Student: An arginine on one of the target's helices meets both chains of the starting antibody Fv. The target is an actinomycete RNA polymerase sigma-70 factor of the ECF subfamily.

Target sequence: MVELNRAVAVSMAQGPAAALRIVDELAAAGALSTSHLLPTVRGELLTRVGRTDEARTELERSVRLCGNERERVVLVSKLAVSDSPSRPWRPS

Starting binder: VH: QVQLVESGGGLIQPGGSLRLSCAASGFTVSEYWMSWVRQAPGKGLEWVSVIISSTKIGYADSVKGRFTISRDNSKNTLYLQMNSLRAEDTAVYYCARIKSGQLILAYWGQGTLVTVSS VL: QSALTQPPSASGSPGQSVTISCTGTSSDVEKYNDVSWYQQHPGKAPKLMIYEDSIRLSGVPDRFSGSKSGNTASLTVSGLQAEDEADYYCSSRPKGKLRLVFGGGTKLTVL

Tutor: That is target Arg61, which touches heavy Gln102, light Asp34 and light Glu52. Heavy and light always mean the binder, and numbering runs sequentially along each chain. Every structure and outcome here is predicted, not measured.

Student: The first trial changes heavy tryptophan 33 to isoleucine and heavy lysine 56 to tryptophan. The old residues rest on target Ala27 and Ala28, respectively. What would happen to binding?

Tutor: It is predicted to weaken greatly, and the binder cannot be reliably placed. Losing one ring or crowding in another could be responsible, but the edits are not separated.

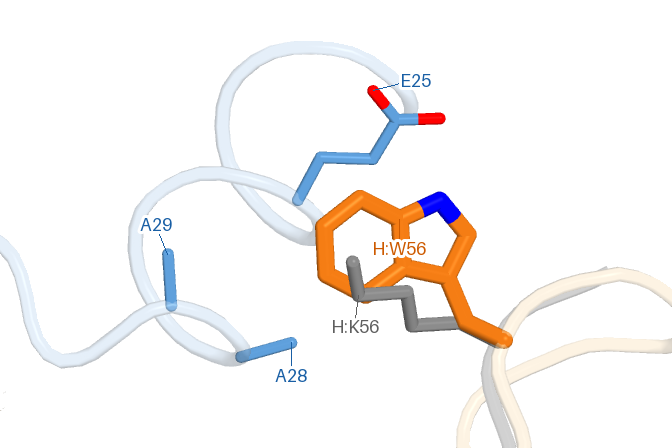
Heavy lysine 56 to tryptophan, overlaid on the parent's pose near target Glu25, Ala28 and Ala29, with the old side chain gray, the new orange and the target blue. Dashes in these pictures mark polar contacts in a single prediction; only those that persist from model to model count as bonds in the text.

Student: Suppose we change heavy isoleucine 52 to valine, where isoleucine touches target Ala28. Would that be an upgrade?

Tutor: Yes, a predicted upgrade, and this becomes the parent sequence for further edits. Valine touches target Asp24 as well as Ala28, and heavy Lys99 gains a salt bridge to target Asp53. The smaller side chain may let the surfaces settle closer.

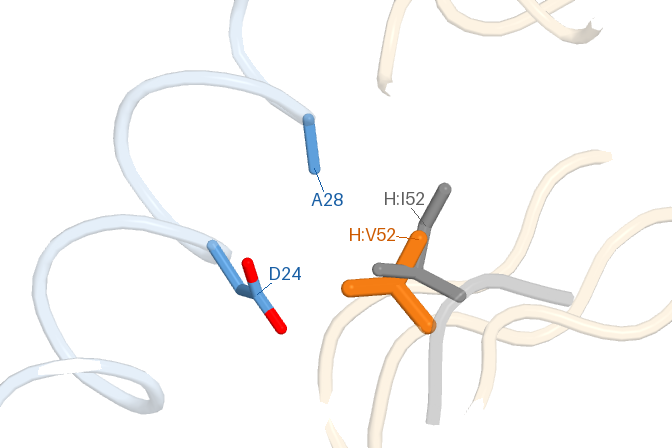
Heavy isoleucine 52 to valine, with target Asp24 and Ala28.

Student: Heavy Lys56 now lies against target Glu25 and Ala28, while heavy Lys99 pairs with target Asp53 and hydrogen-bonds to Thr57. Does changing heavy lysine 56 to threonine and heavy lysine 99 to leucine impair binding?

Tutor: No, predicted binding improves, and both edits are kept. Threonine hydrogen-bonds to target Glu25, and leucine lies across target Asp53, Glu54 and Thr57. Heavy Arg97 and Tyr107 now bond to target Asp53, perhaps compensating for the lysine, although heavy Val52 leaves target Asp24. Neither edit can be credited alone.

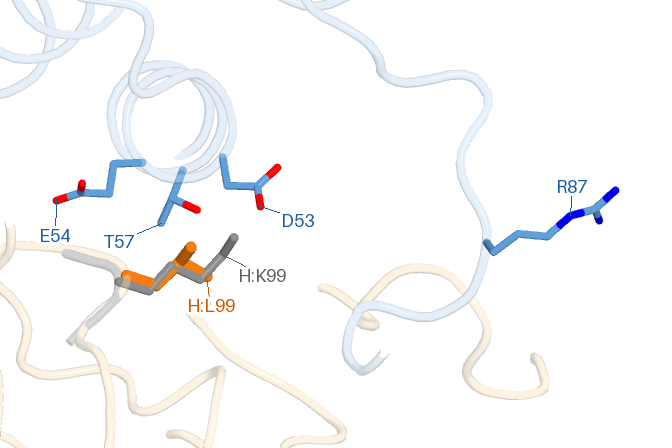
Heavy lysine 99 to leucine, with target Asp53, Glu54, Thr57 and Arg87.

Student: In the model, does heavy tyrosine 107 to asparagine, replacing that hydrogen-bond partner of target Asp53, tighten or loosen the complex?

Tutor: It loosens the modelled complex. Asparagine makes no lasting contact, heavy Arg97 loses its salt bridge to target Asp53, and the heavy Gly101 backbone loses its hydrogen bond to target Glu58. The edit may unsettle the surrounding loop.

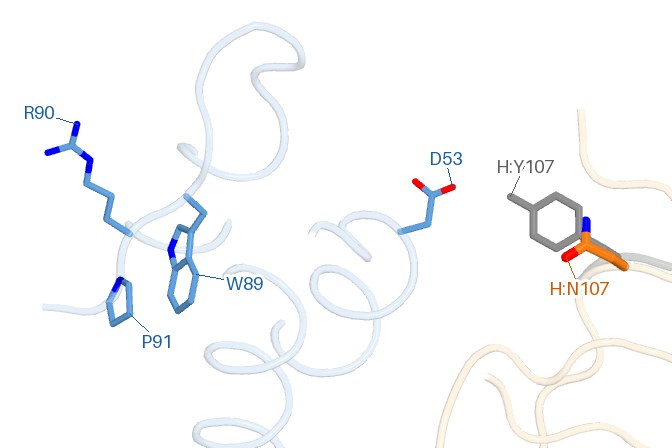
Heavy tyrosine 107 to asparagine, with target Asp53, Trp89, Arg90 and Pro91.

Student: Light Asn33 grazes target Ser33 and Arg61, and light Leu98 touches target Ala28. Suppose light asparagine 33 to glutamate and light leucine 98 to methionine are introduced. What happens?

Tutor: Predicted binding weakens sharply. Glutamate forms a salt bridge with target Arg61 and methionine still touches target Ala28, but heavy Arg97 parts from target Asp53. These contacts do not readily explain so large a drop.

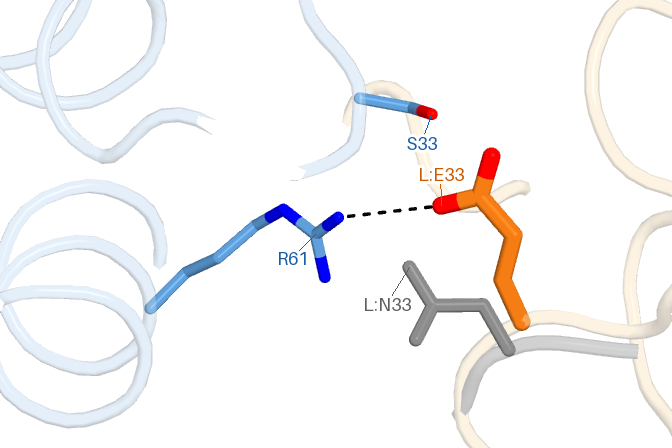
Light asparagine 33 to glutamate, with target Ser33 and Arg61.

Student: Heavy Ser53 only brushes target Glu25. Would heavy serine 53 to lysine be an upgrade?

Tutor: No, a predicted downgrade. Lysine lies along target Glu25 and forms a salt bridge with it, but heavy Val52 loses target Ala28. An exposed charge pair may be worth less than the packing it displaces.

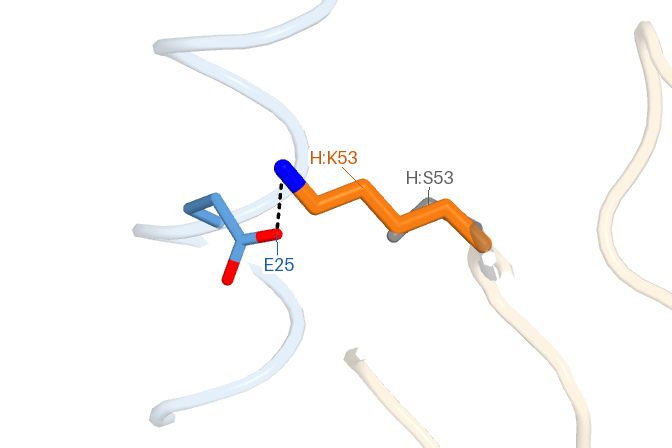
Heavy serine 53 to lysine, with target Glu25.

Student: Take light asparagine 33 to phenylalanine with light serine 58 to aspartate. The asparagine skims target Ser33 and Arg61, and the serine has no regular partner. Do these edits impair binding?

Tutor: No, predicted binding is left about intact, and the parent sequence stays. Phenylalanine makes no consistent contact, while aspartate pairs with target Arg56. That salt bridge may only repay the cost of shedding water.

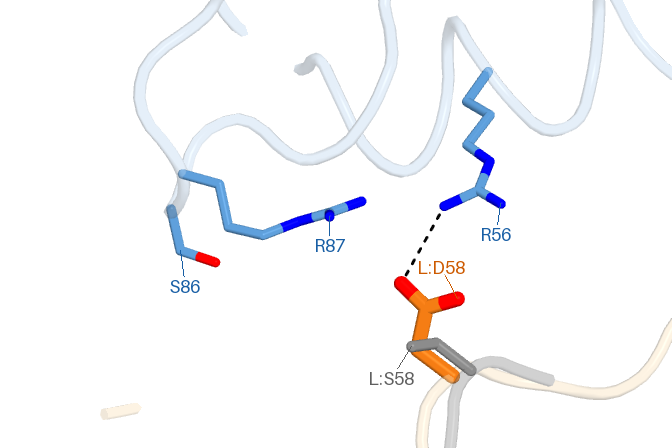
Light serine 58 to aspartate, with target Arg56, Ser86 and Arg87.

Student: Light Asp34 forms a salt bridge with target Arg61. Does light aspartate 34 to phenylalanine tighten or loosen the complex?

Tutor: It loosens the computed complex. The ring sits against target Arg61 and Arg64, and light Glu52 gains a backbone hydrogen bond with target Arg64. Despite those contacts, the ring may be too bulky here.

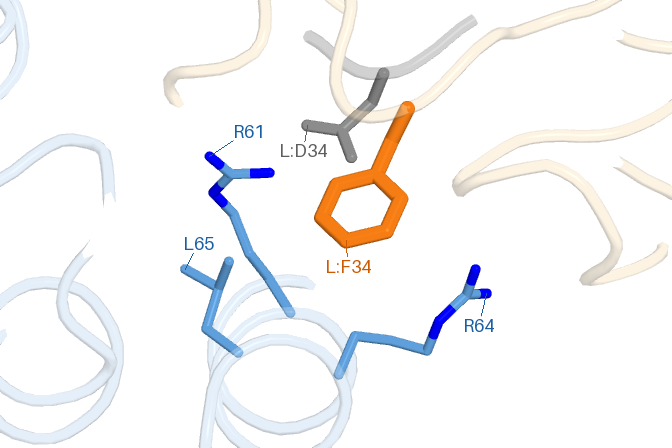
Light aspartate 34 to phenylalanine, with target Arg61, Arg64 and Leu65.

Student: Heavy Gln102 also leans on target Arg61. What would heavy glutamine 102 to tyrosine do to binding?

Tutor: It is expected to weaken. Tyrosine keeps that contact, but the links from heavy Arg97 to target Asp53 and heavy Gly101 to target Glu58 vanish, and light Glu52 nears the like-charged target Glu60. Accommodating the ring may displace its neighbours.

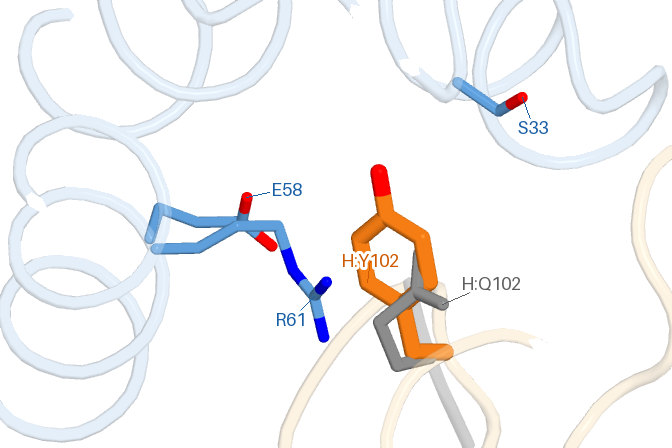
Heavy glutamine 102 to tyrosine, with target Ser33, Glu58 and Arg61.

Student: Suppose we combine heavy leucine 99 to valine, light serine 58 to methionine and light arginine 93 to asparagine. The leucine covers target Asp53, Glu54 and Thr57, the serine has no stable contact, and the arginine hydrogen-bonds to the backbone of target Ala27 and Ala28. An upgrade?

Tutor: No, a large predicted downgrade. None of the new residues holds a contact, and the binder shifts. Heavy Tyr32 and Gln102 gain hydrogen bonds, but heavy Arg97, Gly101 and Tyr107 lose their bonds to the target. Shortening the leucine or the arginine plausibly removes an anchor, though this trial cannot say which.

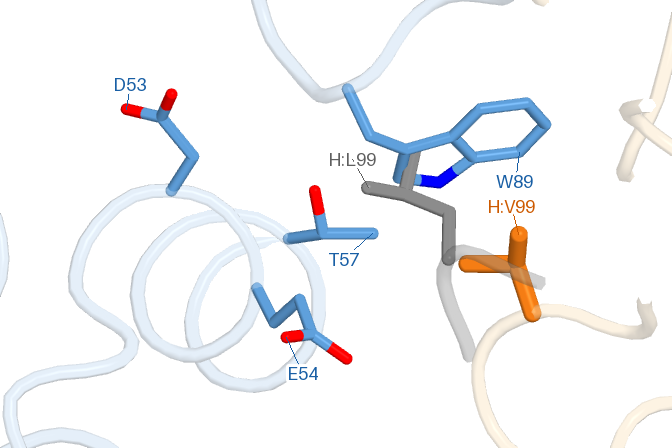
Heavy leucine 99 to valine, with target Asp53, Glu54, Thr57 and Trp89.

Student: Does light aspartate 34 to proline, at the residue paired with target Arg61, impair binding?

Tutor: No, it improves predicted binding and enters the parent sequence. Proline makes only glancing contact with target Arg61 and Arg64, so that salt bridge appears dispensable. Since phenylalanine fares worse, a compact residue that restrains the loop may be what suits this spot.

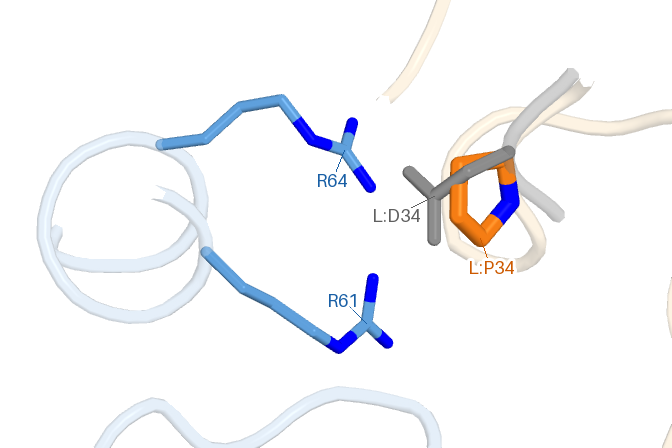
Light aspartate 34 to proline, with target Arg61 and Arg64.

Student: Now take heavy glutamate 31 to aspartate, heavy glycine 101 to proline and light valine 29 to glycine. The glutamate and the old glycine make backbone hydrogen bonds to target Arg51 and Glu58, respectively, while the valine has no firm contact. Does the complex tighten or loosen?

Tutor: The modelled complex tightens, and all three edits carry forward. Aspartate keeps the bond to target Arg51, and light Gly29 has no regular partner. Proline trades the hydrogen bond for packing against target Ala27 and Arg42. It may fill space and stiffen the loop, but its effect is not isolated.

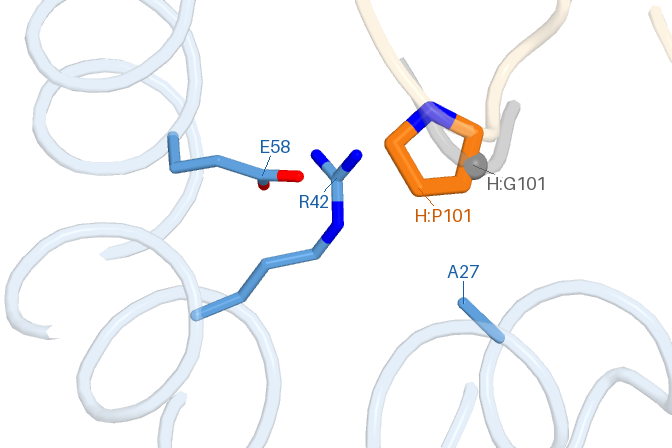
Heavy glycine 101 to proline, with target Ala27, Arg42 and Glu58.

Student: Heavy Trp33 now hydrogen-bonds to target Asp24 and covers it, Ala27 and Ala28. Heavy Leu99 still spans target Asp53, Glu54 and Thr57. What would happen with heavy tryptophan 33 to isoleucine plus heavy leucine 99 to serine?

Tutor: Predicted binding weakens greatly, with no trustworthy arrangement of the complex. Both trials removing this tryptophan end this way, suggesting that its broad ring matters, although each includes another edit.

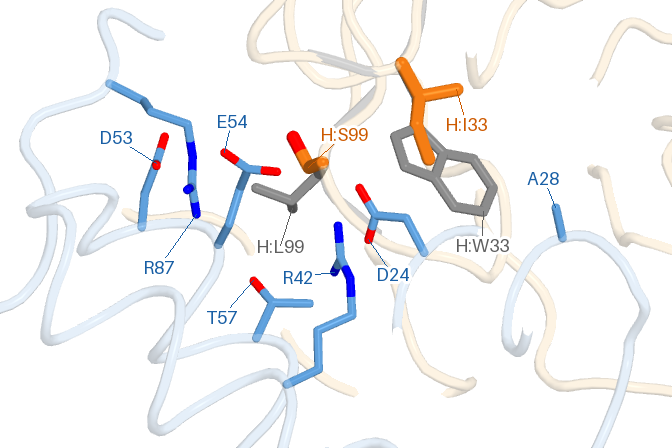
Heavy leucine 99 to serine and tryptophan 33 to isoleucine, overlaid on the parent's pose, with target Asp24, Ala28, Arg42, Asp53, Glu54, Thr57 and Arg87.

Student: Suppose the only edit is heavy leucine 99 to proline, on that same patch. Is that an upgrade?

Tutor: No, a computed downgrade. Proline touches target Glu54 and Trp89 and makes a backbone hydrogen bond to Arg42, but leaves Asp53 and Thr57. Heavy Tyr107 also loses its bond to target Asp53. Leucine's longer reach probably fits the patch better.

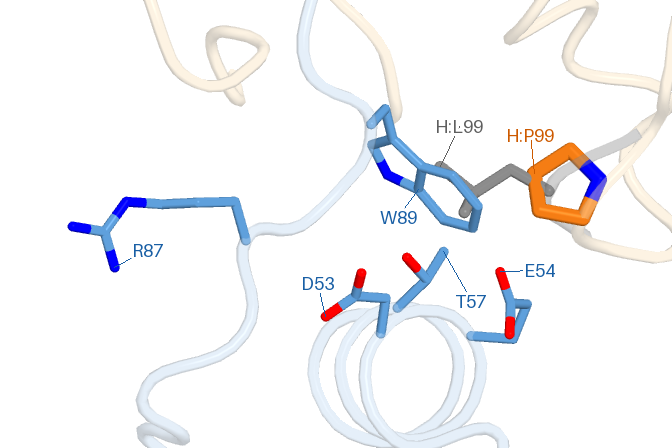
Heavy leucine 99 to proline, with target Asp53, Glu54, Thr57, Arg87 and Trp89.

Student: Heavy Asp31 has a backbone hydrogen bond to target Arg51. Does reverting heavy aspartate 31 to glutamate impair binding?

Tutor: No, predicted binding is essentially intact, and the parent sequence keeps aspartate. The bond persists, as one made through the backbone can. The earlier gain therefore probably comes from heavy Pro101, light Gly29 or both.

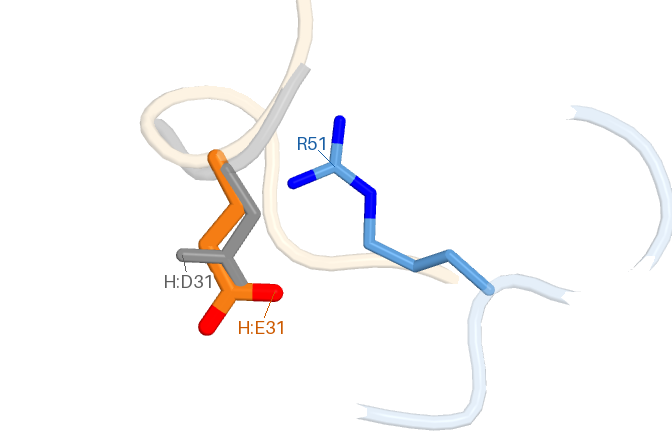
Heavy aspartate 31 to glutamate, with target Arg51.

Student: Heavy Tyr107 hydrogen-bonds to target Asp53 and rests against Arg87 and Pro88. Does heavy tyrosine 107 to arginine tighten or loosen the complex?

Tutor: Neither; modelled binding is about the same, so tyrosine stays. Arginine finds no lasting partner, suggesting that tyrosine's own contacts are not essential. Asparagine's earlier penalty may instead reflect the neighbouring bonds lost with it.

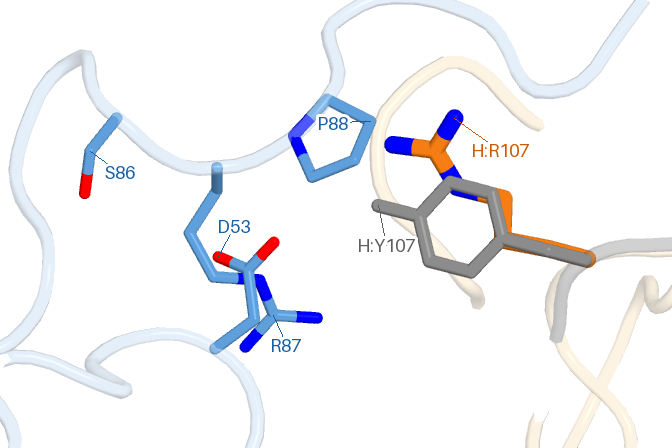
Heavy tyrosine 107 to arginine, with target Asp53, Ser86, Arg87 and Pro88.

Student: Which design is best overall?

Tutor: The predictions favor this one: VH: QVQLVESGGGLIQPGGSLRLSCAASGFTVSDYWMSWVRQAPGKGLEWVSVIVSSTTIGYADSVKGRFTISRDNSKNTLYLQMNSLRAEDTAVYYCARILSPQLILAYWGQGTLVTVSS VL: QSALTQPPSASGSPGQSVTISCTGTSSDGEKYNPVSWYQQHPGKAPKLMIYEDSIRLSGVPDRFSGSKSGNTASLTVSGLQAEDEADYYCSSRPKGKLRLVFGGGTKLTVL

It carries heavy Asp31, Val52, Thr56, Leu99 and Pro101, with light Gly29 and Pro34. Its predicted binding is far better than the starting design's, and its interface is confidently modelled.

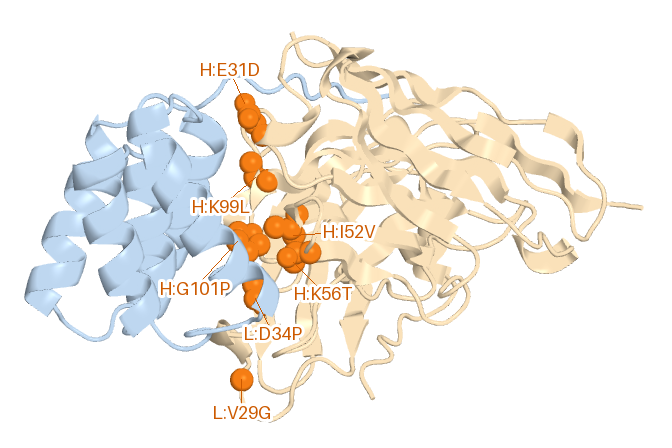
The whole final complex, with the target pale blue, the binder pale orange and side chains that differ from the start as orange spheres.

Student: So what does this target want from a binder?

Tutor: The predictions favor close packing around target Asp24, Ala27 and Ala28, with a broad aromatic at heavy 33 and a small hydrophobic residue at heavy 52. In the best design, heavy Pro101 joins that packing, light Arg93 bonds to the target backbone, and short hydroxyl side chains at heavy 53 and 56 meet target Glu25.

Across target Asp53, Glu54 and Thr57, they favor leucine at heavy 99, with heavy Arg97 supplying the countercharge. Near target Arg61 and Arg64, they favor compact proline at light 34 and glutamine at heavy 102, while light Glu52 and Asp53 provide salt bridges.

They argue against large rings at light 34 or heavy 102, asparagine at heavy 107, and shrinking heavy Leu99 or, probably, Trp33. An added salt bridge is not enough to improve predicted binding, especially when existing contacts are lost to make it.